# Fitting a nanobody to a lipocalin-like protein

A surface that mixes hydrophobic and charged side chains poses a double problem: a binder must cover the nonpolar patches without depriving nearby charges of water or a polar partner. Our target, a lipocalin-like domain-containing protein from *Flavobacterium*, offers such a site on its β-strands and adjoining loops. All structures and binding effects here are computed estimates, untested by experiment.

Target: MMKKIIPIIFILLAFTSCSDDDDNTNPLIGSWKLVKTRNFVYGAADYPNKETFTDYSDKNIVYTFDGKSNLTISIDGEKEEHEYEYKLDYLSGGPSSGEPKTQLVLIDNSKWTYGISDKGEMILGKSYVDGSDLYFVRQ

Starting nanobody: QVQLVESGGALVQPGGSLRLSCAASGFTLRYSNVRWYRQAPGKEREWVAGMNYGNGRTSYEDSVKGRFTISRDDARNTVYLQMNSLKPEDTAVYYCNVEPILEYWGQGTQVTVSS

Computed backbone of the complex, before any changes:
């Protein structure tokens, strides 16, 4: 009775941890045009809805993330330089909060949530602190 | 360097007026929403007034409606809060806030309404 030896193919998933220069692990890298914001509304009596959208699609507002932790924001050709970090971290609690880590974008040490809309737009969000969410399309 | 700097806070008698300024540097206010908040001693910070980009709508906390007016001067990159008919209850540190392009807070200016 001949025993069949099945070769087990180990797929070695080599996770190379590179410096901030490793573009393959950071989906933000490139240029993103702001198209709209979803706004938190104070004083609901002054607005018919608690949620409003502001259209930015006719403005020239572009976020450019590089592979070296730099964010450049261009507004009508005027550029602002910022630092960013794309990381998994706690949104509002610590390790003992019971909340899982989530994907964040830190811009000048301020936490933004990261997401993708049903239409494939990138969303950088502050709604967790009653701020606005920013919707981007890749440029 | 990004900064928001409030100024114009002072000691004033009840019924008086003040105009607060909030000057932005290192970024443009032109496409942002602007807000004023205040914090009285021992209290949580509370929203006071806001002005949205786009439609330019203003909104006010009920206790300041008709007395306070928010405005902006995009050429000077500055936000204002005109405060009329001031009351002792308006005593607080006043903060400006801009969002959402990026979110920035000022360091605050003290308003004291006292006889």
């Amino acid at each position: 009775m001949m025993k069949k030896i099945i070769p087990i193919i180990f797929i070695l998933l080599a996770f190379t941890s590179c410096s901030d220069d490793d573009d393959n692990t950071n989906p933000l890298i490139g240029s993103w045009k702001l198209v709209k914001t979803r706004n938190f509304v104070y004083g609901a009596a002054d607005y018919p809805n608690k949620e409003t959208f502001t259209d930015y699609s006719d403005k020239n507002i572009v976020y450019t993330f590089d592979g070296k932790s730099n964010l450049t924001i261009s507004i009508d050709g005027e550029k602002e330089e910022h630092e960013y970090e794309y990381k998994l971290d706690y949104l509002s609690g610590g390790p003992s909060s019971g909340e899982p880590k989530t994907q964040l974008v830190l811009i000048d040490n301020s936490k933004w949530t990261y997401g993708i809309s049903d239409k494939g737009e990138m969303i950088l969000g502050k709604s967790y602190v009653d701020g606005s969410d920013l919707y981007f399309v890749r440029q | 360097q990004v900064q928001l700097v409030e100024s114009g806070g002072a000691l004033v008698q009840p019924g008086g007026s003040l105009r607060l300024s909030c000057a932005a540097s290192g970024f443009t206010l032109r496409y942002s929403n602007v807000r004023w908040y205040r914090q009285a001693p021992g209290k949580e910070r509370e929203w006071v007034a806001g002005m949205n980009y786009g439609n330019g709508r203003t909104s006010y906390e009920d206790s300041v409606k008709g007395r306070f007016t928010i405005s902006r001067d995009d050429a000077r990159n500055t936000v204002y809060l005109q405060m009329n008919s001031l009351k002792p209850e308006d005593t607080a540190v006043y903060y400006c806030n801009v969002e959402p392009i990026l979110e920035y807070w000022g360091q605050g200016t003290q308003v004291t309404v006292s006889s």

Numbering is sequential along each chain, rather than by an antibody scheme. Each step mutates the best nanobody so far, called the parent.

## Step 1: L102Y

The modeled interface with L102Y is likely worse than the parent's. In CDR3, leucine lies against target I73, H82, I107 and W112. Tyrosine instead reaches target I75 and hydrogen-bonds to E80, apparently too little return for leaving that largely nonpolar cluster. The parent stays.

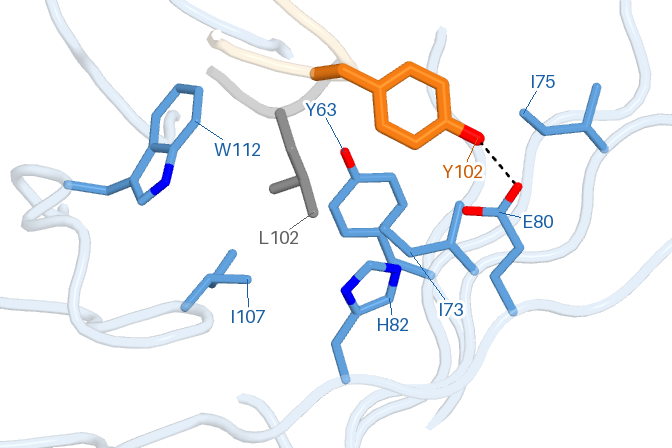
L102Y near target I73, E80, H82 and W112, with the old side chain gray, the new one orange and target residues blue. In every panel, a dashed line is a polar contact in that particular model; a bond that most other predictions lack is treated as absent in the text.

## Step 2: R57Y

Modeling R57Y suggests better binding. Both CDR2 side chains rest on target Y47, but a ring may suit this aromatic neighbor better. Binder R35 also gains a hydrogen bond to the backbone of target F40. R57Y is carried forward.

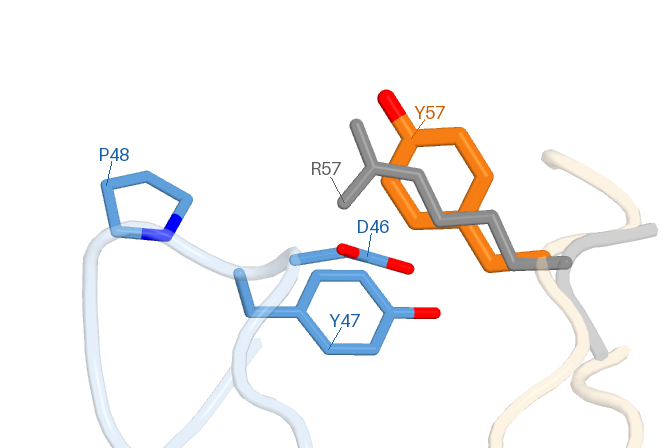
R57Y beside target D46, Y47 and P48.

## Step 3: F27Y, Y57L and I101L

Predicted binding with F27Y, Y57L and I101L worsens. Position 27 in CDR1 loses a marginal contact, and L57 leaves target Y47. In CDR3, L101 keeps target Y56 and gains a backbone hydrogen bond to Y63, but loses L34. Reduced packing may be responsible, though no single mutation can be blamed. The parent stays.

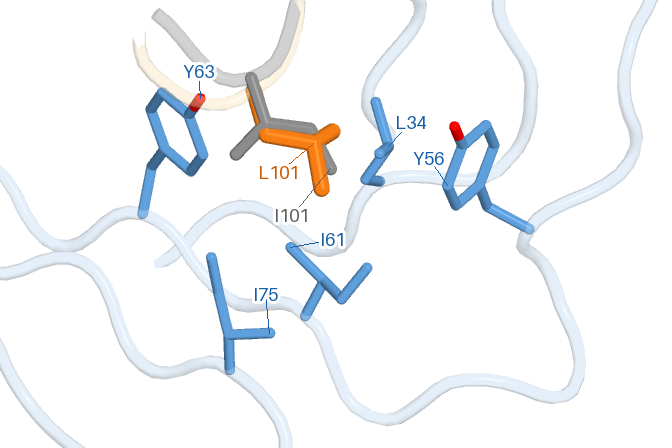
I101L among target L34, Y56 and Y63.

## Step 4: E103Y

The modeled interface with E103Y is likely equal to the parent's. This CDR3 position trades a salt bridge with target K126 for packing against W112, K126 and V129, while binder N33 loses its hydrogen bond to target N39. Gains and losses seem to cancel, and the mutation is not kept.

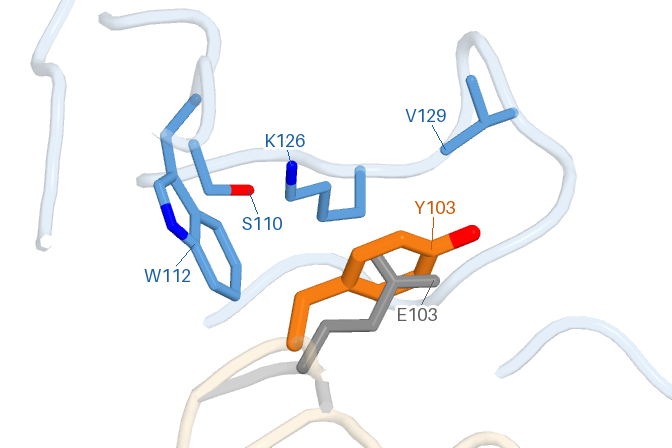
E103Y near target W112, K126 and V129.

## Step 5: G26D

Modeling G26D suggests essentially unchanged binding. Glycine and aspartate alike only graze target E80 from CDR1, so the added charge probably matters little. The parent stays.

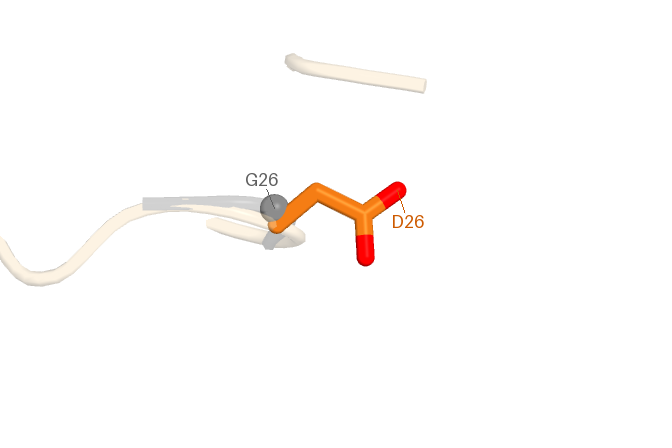
G26D, with the old binder laid onto the new pose and no target residue close enough to draw.

## Step 6: S32N

Predicted binding with S32N improves. Neither CDR1 side chain contacts the target steadily, although binder Y57 now packs against target V41. Any benefit is presumably indirect. S32N is carried forward.

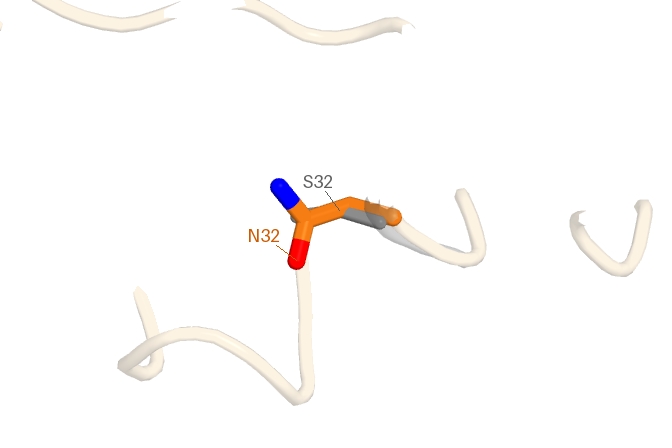
S32N, with no target residue close enough to draw.

## Step 7: E103Y

The modeled interface with E103Y is likely better than that of the parent, which now carries N32. Tyrosine again replaces the salt bridge with packing on target W112, K126 and V129. This time binder N33 keeps its hydrogen bond, and binder E99 gains contact with target G131. The contrast with step 4 suggests that the value of this exchange depends on its surroundings. E103Y is carried forward.

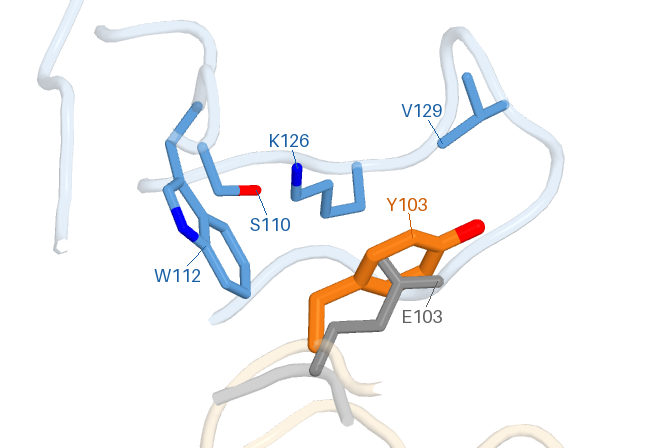
E103Y beside target S110, W112, K126 and V129.

## Step 8: N33D, G54D and L102Y

Modeling N33D, G54D and L102Y together suggests better binding. Position 33 in CDR1 gives up hydrogen bonds to target N39 and S132, position 54 in CDR2 remains without a steady contact, and Y102 exchanges leucine's packing for a hydrogen bond to target E80.

The pose also shifts: binder R35 and W47 leave target Y42, while binder P100 reaches target Y56 and binder Y103 reaches target G131. The new seating may accommodate the tyrosine that fared poorly in step 1, but credit cannot be divided. All three mutations are carried forward.

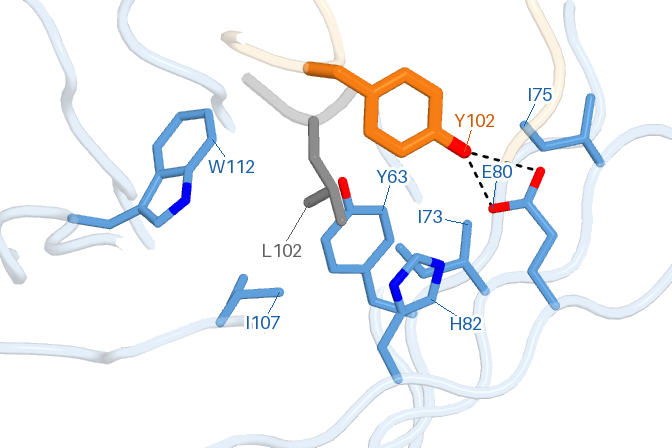
L102Y near target I73, E80, H82 and I107.

## Step 9: Y104I

Predicted binding with Y104I holds. This CDR3 tyrosine only brushes target H82 and D108, so isoleucine probably forfeits little by making no steady contact. The parent stays.

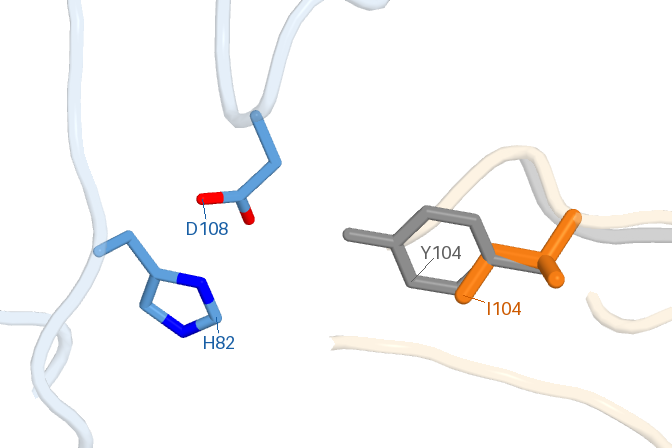
Y104I near target H82 and D108.

## Step 10: Y53F

The modeled interface with Y53F is likely equal to the parent's. Both CDR2 rings lie against target T54 and Y56, implying that the hydroxyl contributes little. The parent stays.

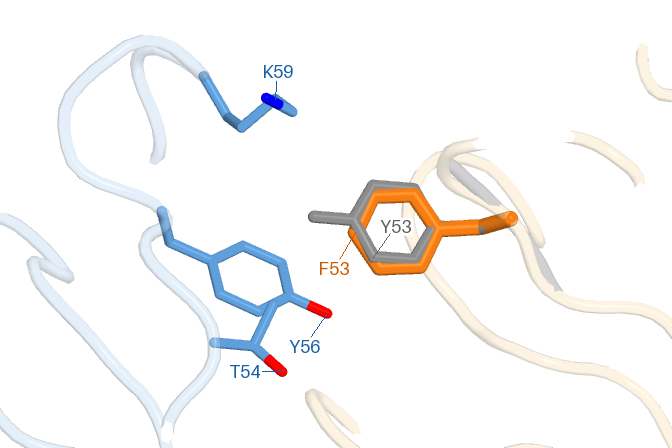
Y53F near target T54 and Y56, with the old binder laid onto the new pose.

## Step 11: Y31K, I101A and Y103K

Modeling Y31K, I101A and Y103K suggests much poorer binding, and the complex cannot be placed reliably. In the parent, Y31 in CDR1 packs on target K59, I61, I75 and D76, I101 covers target L34 and Y56, and Y103 lies against the target's W112 patch. Replacing all three plausibly removes too much nonpolar surface, but their separate effects are unknown. The parent stays.

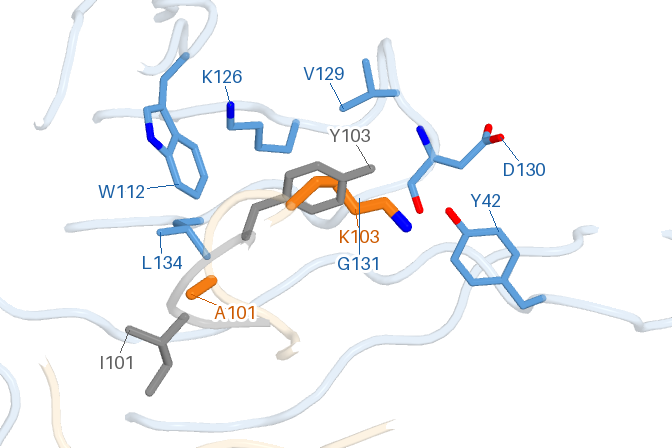
Y103K and I101A near target W112, K126, V129 and L134, with the variant laid onto the earlier design's pose.

## Step 12: R30Y

Predicted binding with R30Y worsens sharply. The CDR1 arginine forms a salt bridge with target D76, whereas tyrosine finds no steady partner. This single mutation points to the charge pair as an anchor. The parent stays.

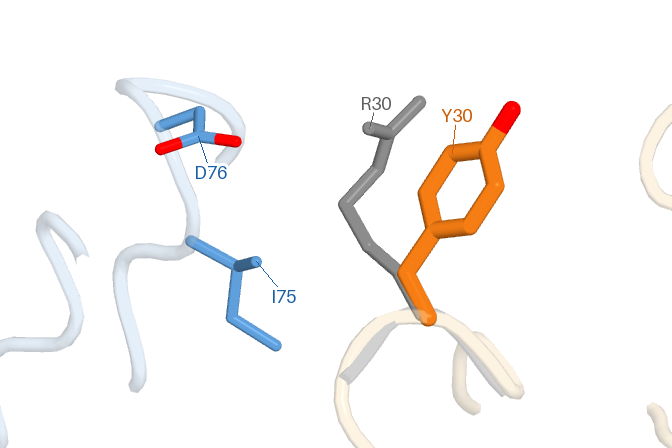
R30Y near target I75 and D76.

## Step 13: P100S

The modeled interface with P100S is likely worse than the parent's. Proline packs on target T37 and Y56, while serine retains only T37. Losing proline's ring may also loosen CDR3. The parent stays.

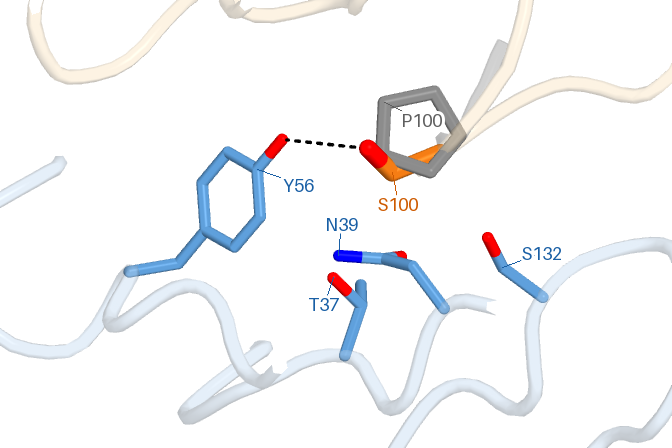
P100S near target T37 and Y56.

## Step 14: Y103G

Modeling Y103G suggests much poorer binding. Tyrosine covers target W112, K126, V129 and G131 and hydrogen-bonds to the V129 backbone. Glycine retains none of this, which marks the side chain as another probable anchor. The parent stays.

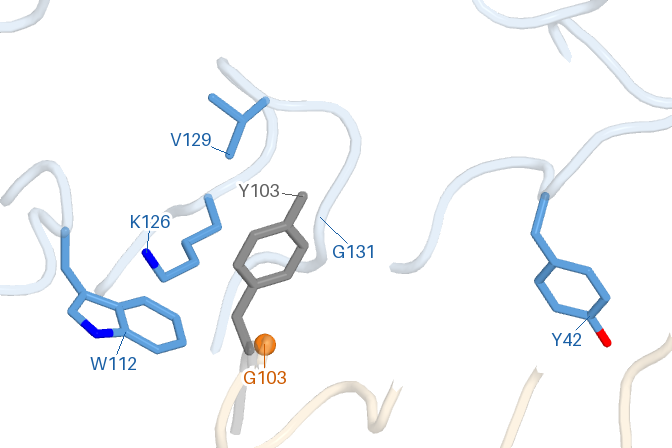
Y103G near target W112, K126, V129 and G131.

## Step 15: Y53L

Predicted binding with Y53L improves. Leucine gives up the ring's contacts with target T54 and Y56, and binder Y31 loses its backbone hydrogen bond to target Y56. However, binder D54 gains a salt bridge with target K59, and framework V2 meets target D108. Removing the ring, which Y53F preserved, may let neighboring residues settle more favorably. Y53L is carried forward.

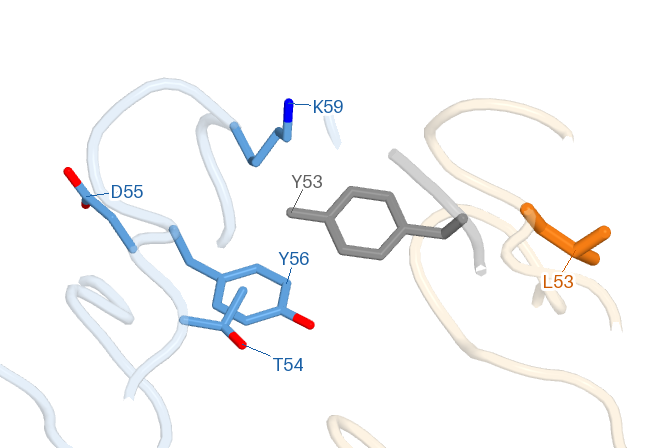
Y53L near target T54, Y56 and K59.

## Step 16: Y31R

The modeled interface with Y31R is likely equal to the parent's. Arginine still packs on target K59 and I75, and turns the hydrogen bond with target D76 into a salt bridge. It also brings positive charge close to that lysine, perhaps canceling the gain. The parent stays.

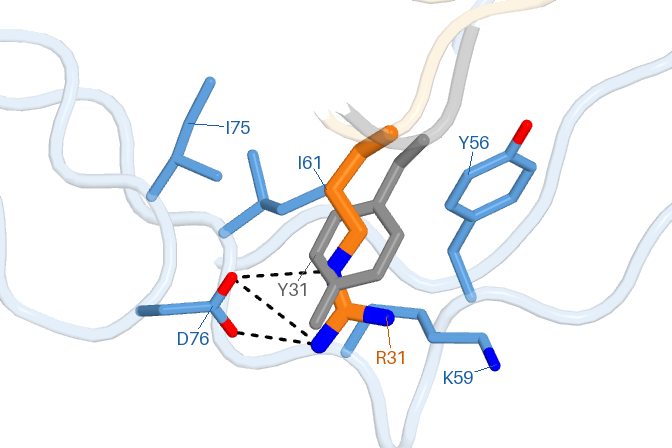
Y31R among target K59, I61, I75 and D76.

## Step 17: R30S, Y102L and Y103E

Modeling R30S, Y102L and Y103E suggests much poorer binding. S30 loses the salt bridge to target D76. L102 regains target H82 and I107 but surrenders E80. E103 pairs with target K126 and hydrogen-bonds to S110, yet leaves W112 and V129. Steps 12 and 14 make positions 30 and 103 reasonable suspects, although this combination isolates neither. The parent stays.

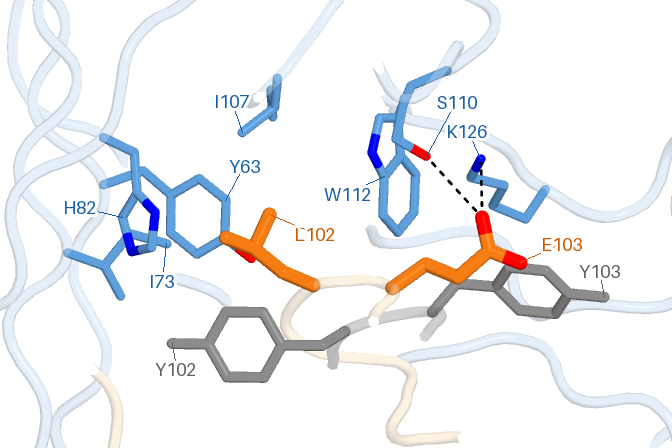
Y102L and Y103E near target I73, H82, W112 and K126.

## The resulting design

The best design is that of step 15, carrying S32N, N33D, Y53L, G54D, R57Y, L102Y and E103Y. It is predicted to bind far better than the start, with a confidently modeled interface.

Final nanobody: QVQLVESGGALVQPGGSLRLSCAASGFTLRYNDVRWYRQAPGKEREWVAGMNLDNGYTSYEDSVKGRFTISRDDARNTVYLQMNSLKPEDTAVYYCNVEPIYYYWGQGTQVTVSS

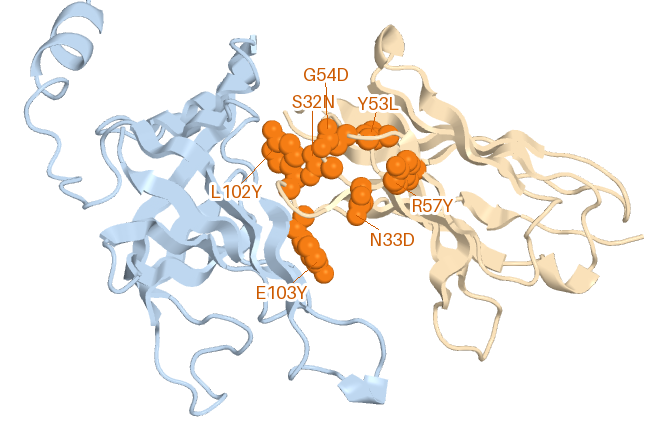
The final complex, with the target pale blue, the binder pale orange and side chains that differ from the start as orange spheres.

## What this target wants

The predictions favor two anchors on the binder: arginine at 30, paired with target D76, and tyrosine at 103, spread across target W112, K126 and V129. Alongside them, they favor proline at 100 against target T37 and retain isoleucine at 101 over target L34 and Y56. Binder position 31 accepts tyrosine or arginine, both able to pack on target I75 while bonding to D76.

Other preferences depend on context. Binder Y102, hydrogen-bonded to target E80, is favored only in combination with D33 and D54. Leucine is preferred to a ring at binder position 53, where it accompanies a salt bridge from D54 to target K59.

The models argue against removing the charge at 30, stripping the side chain from 103, or replacing several packing residues at once.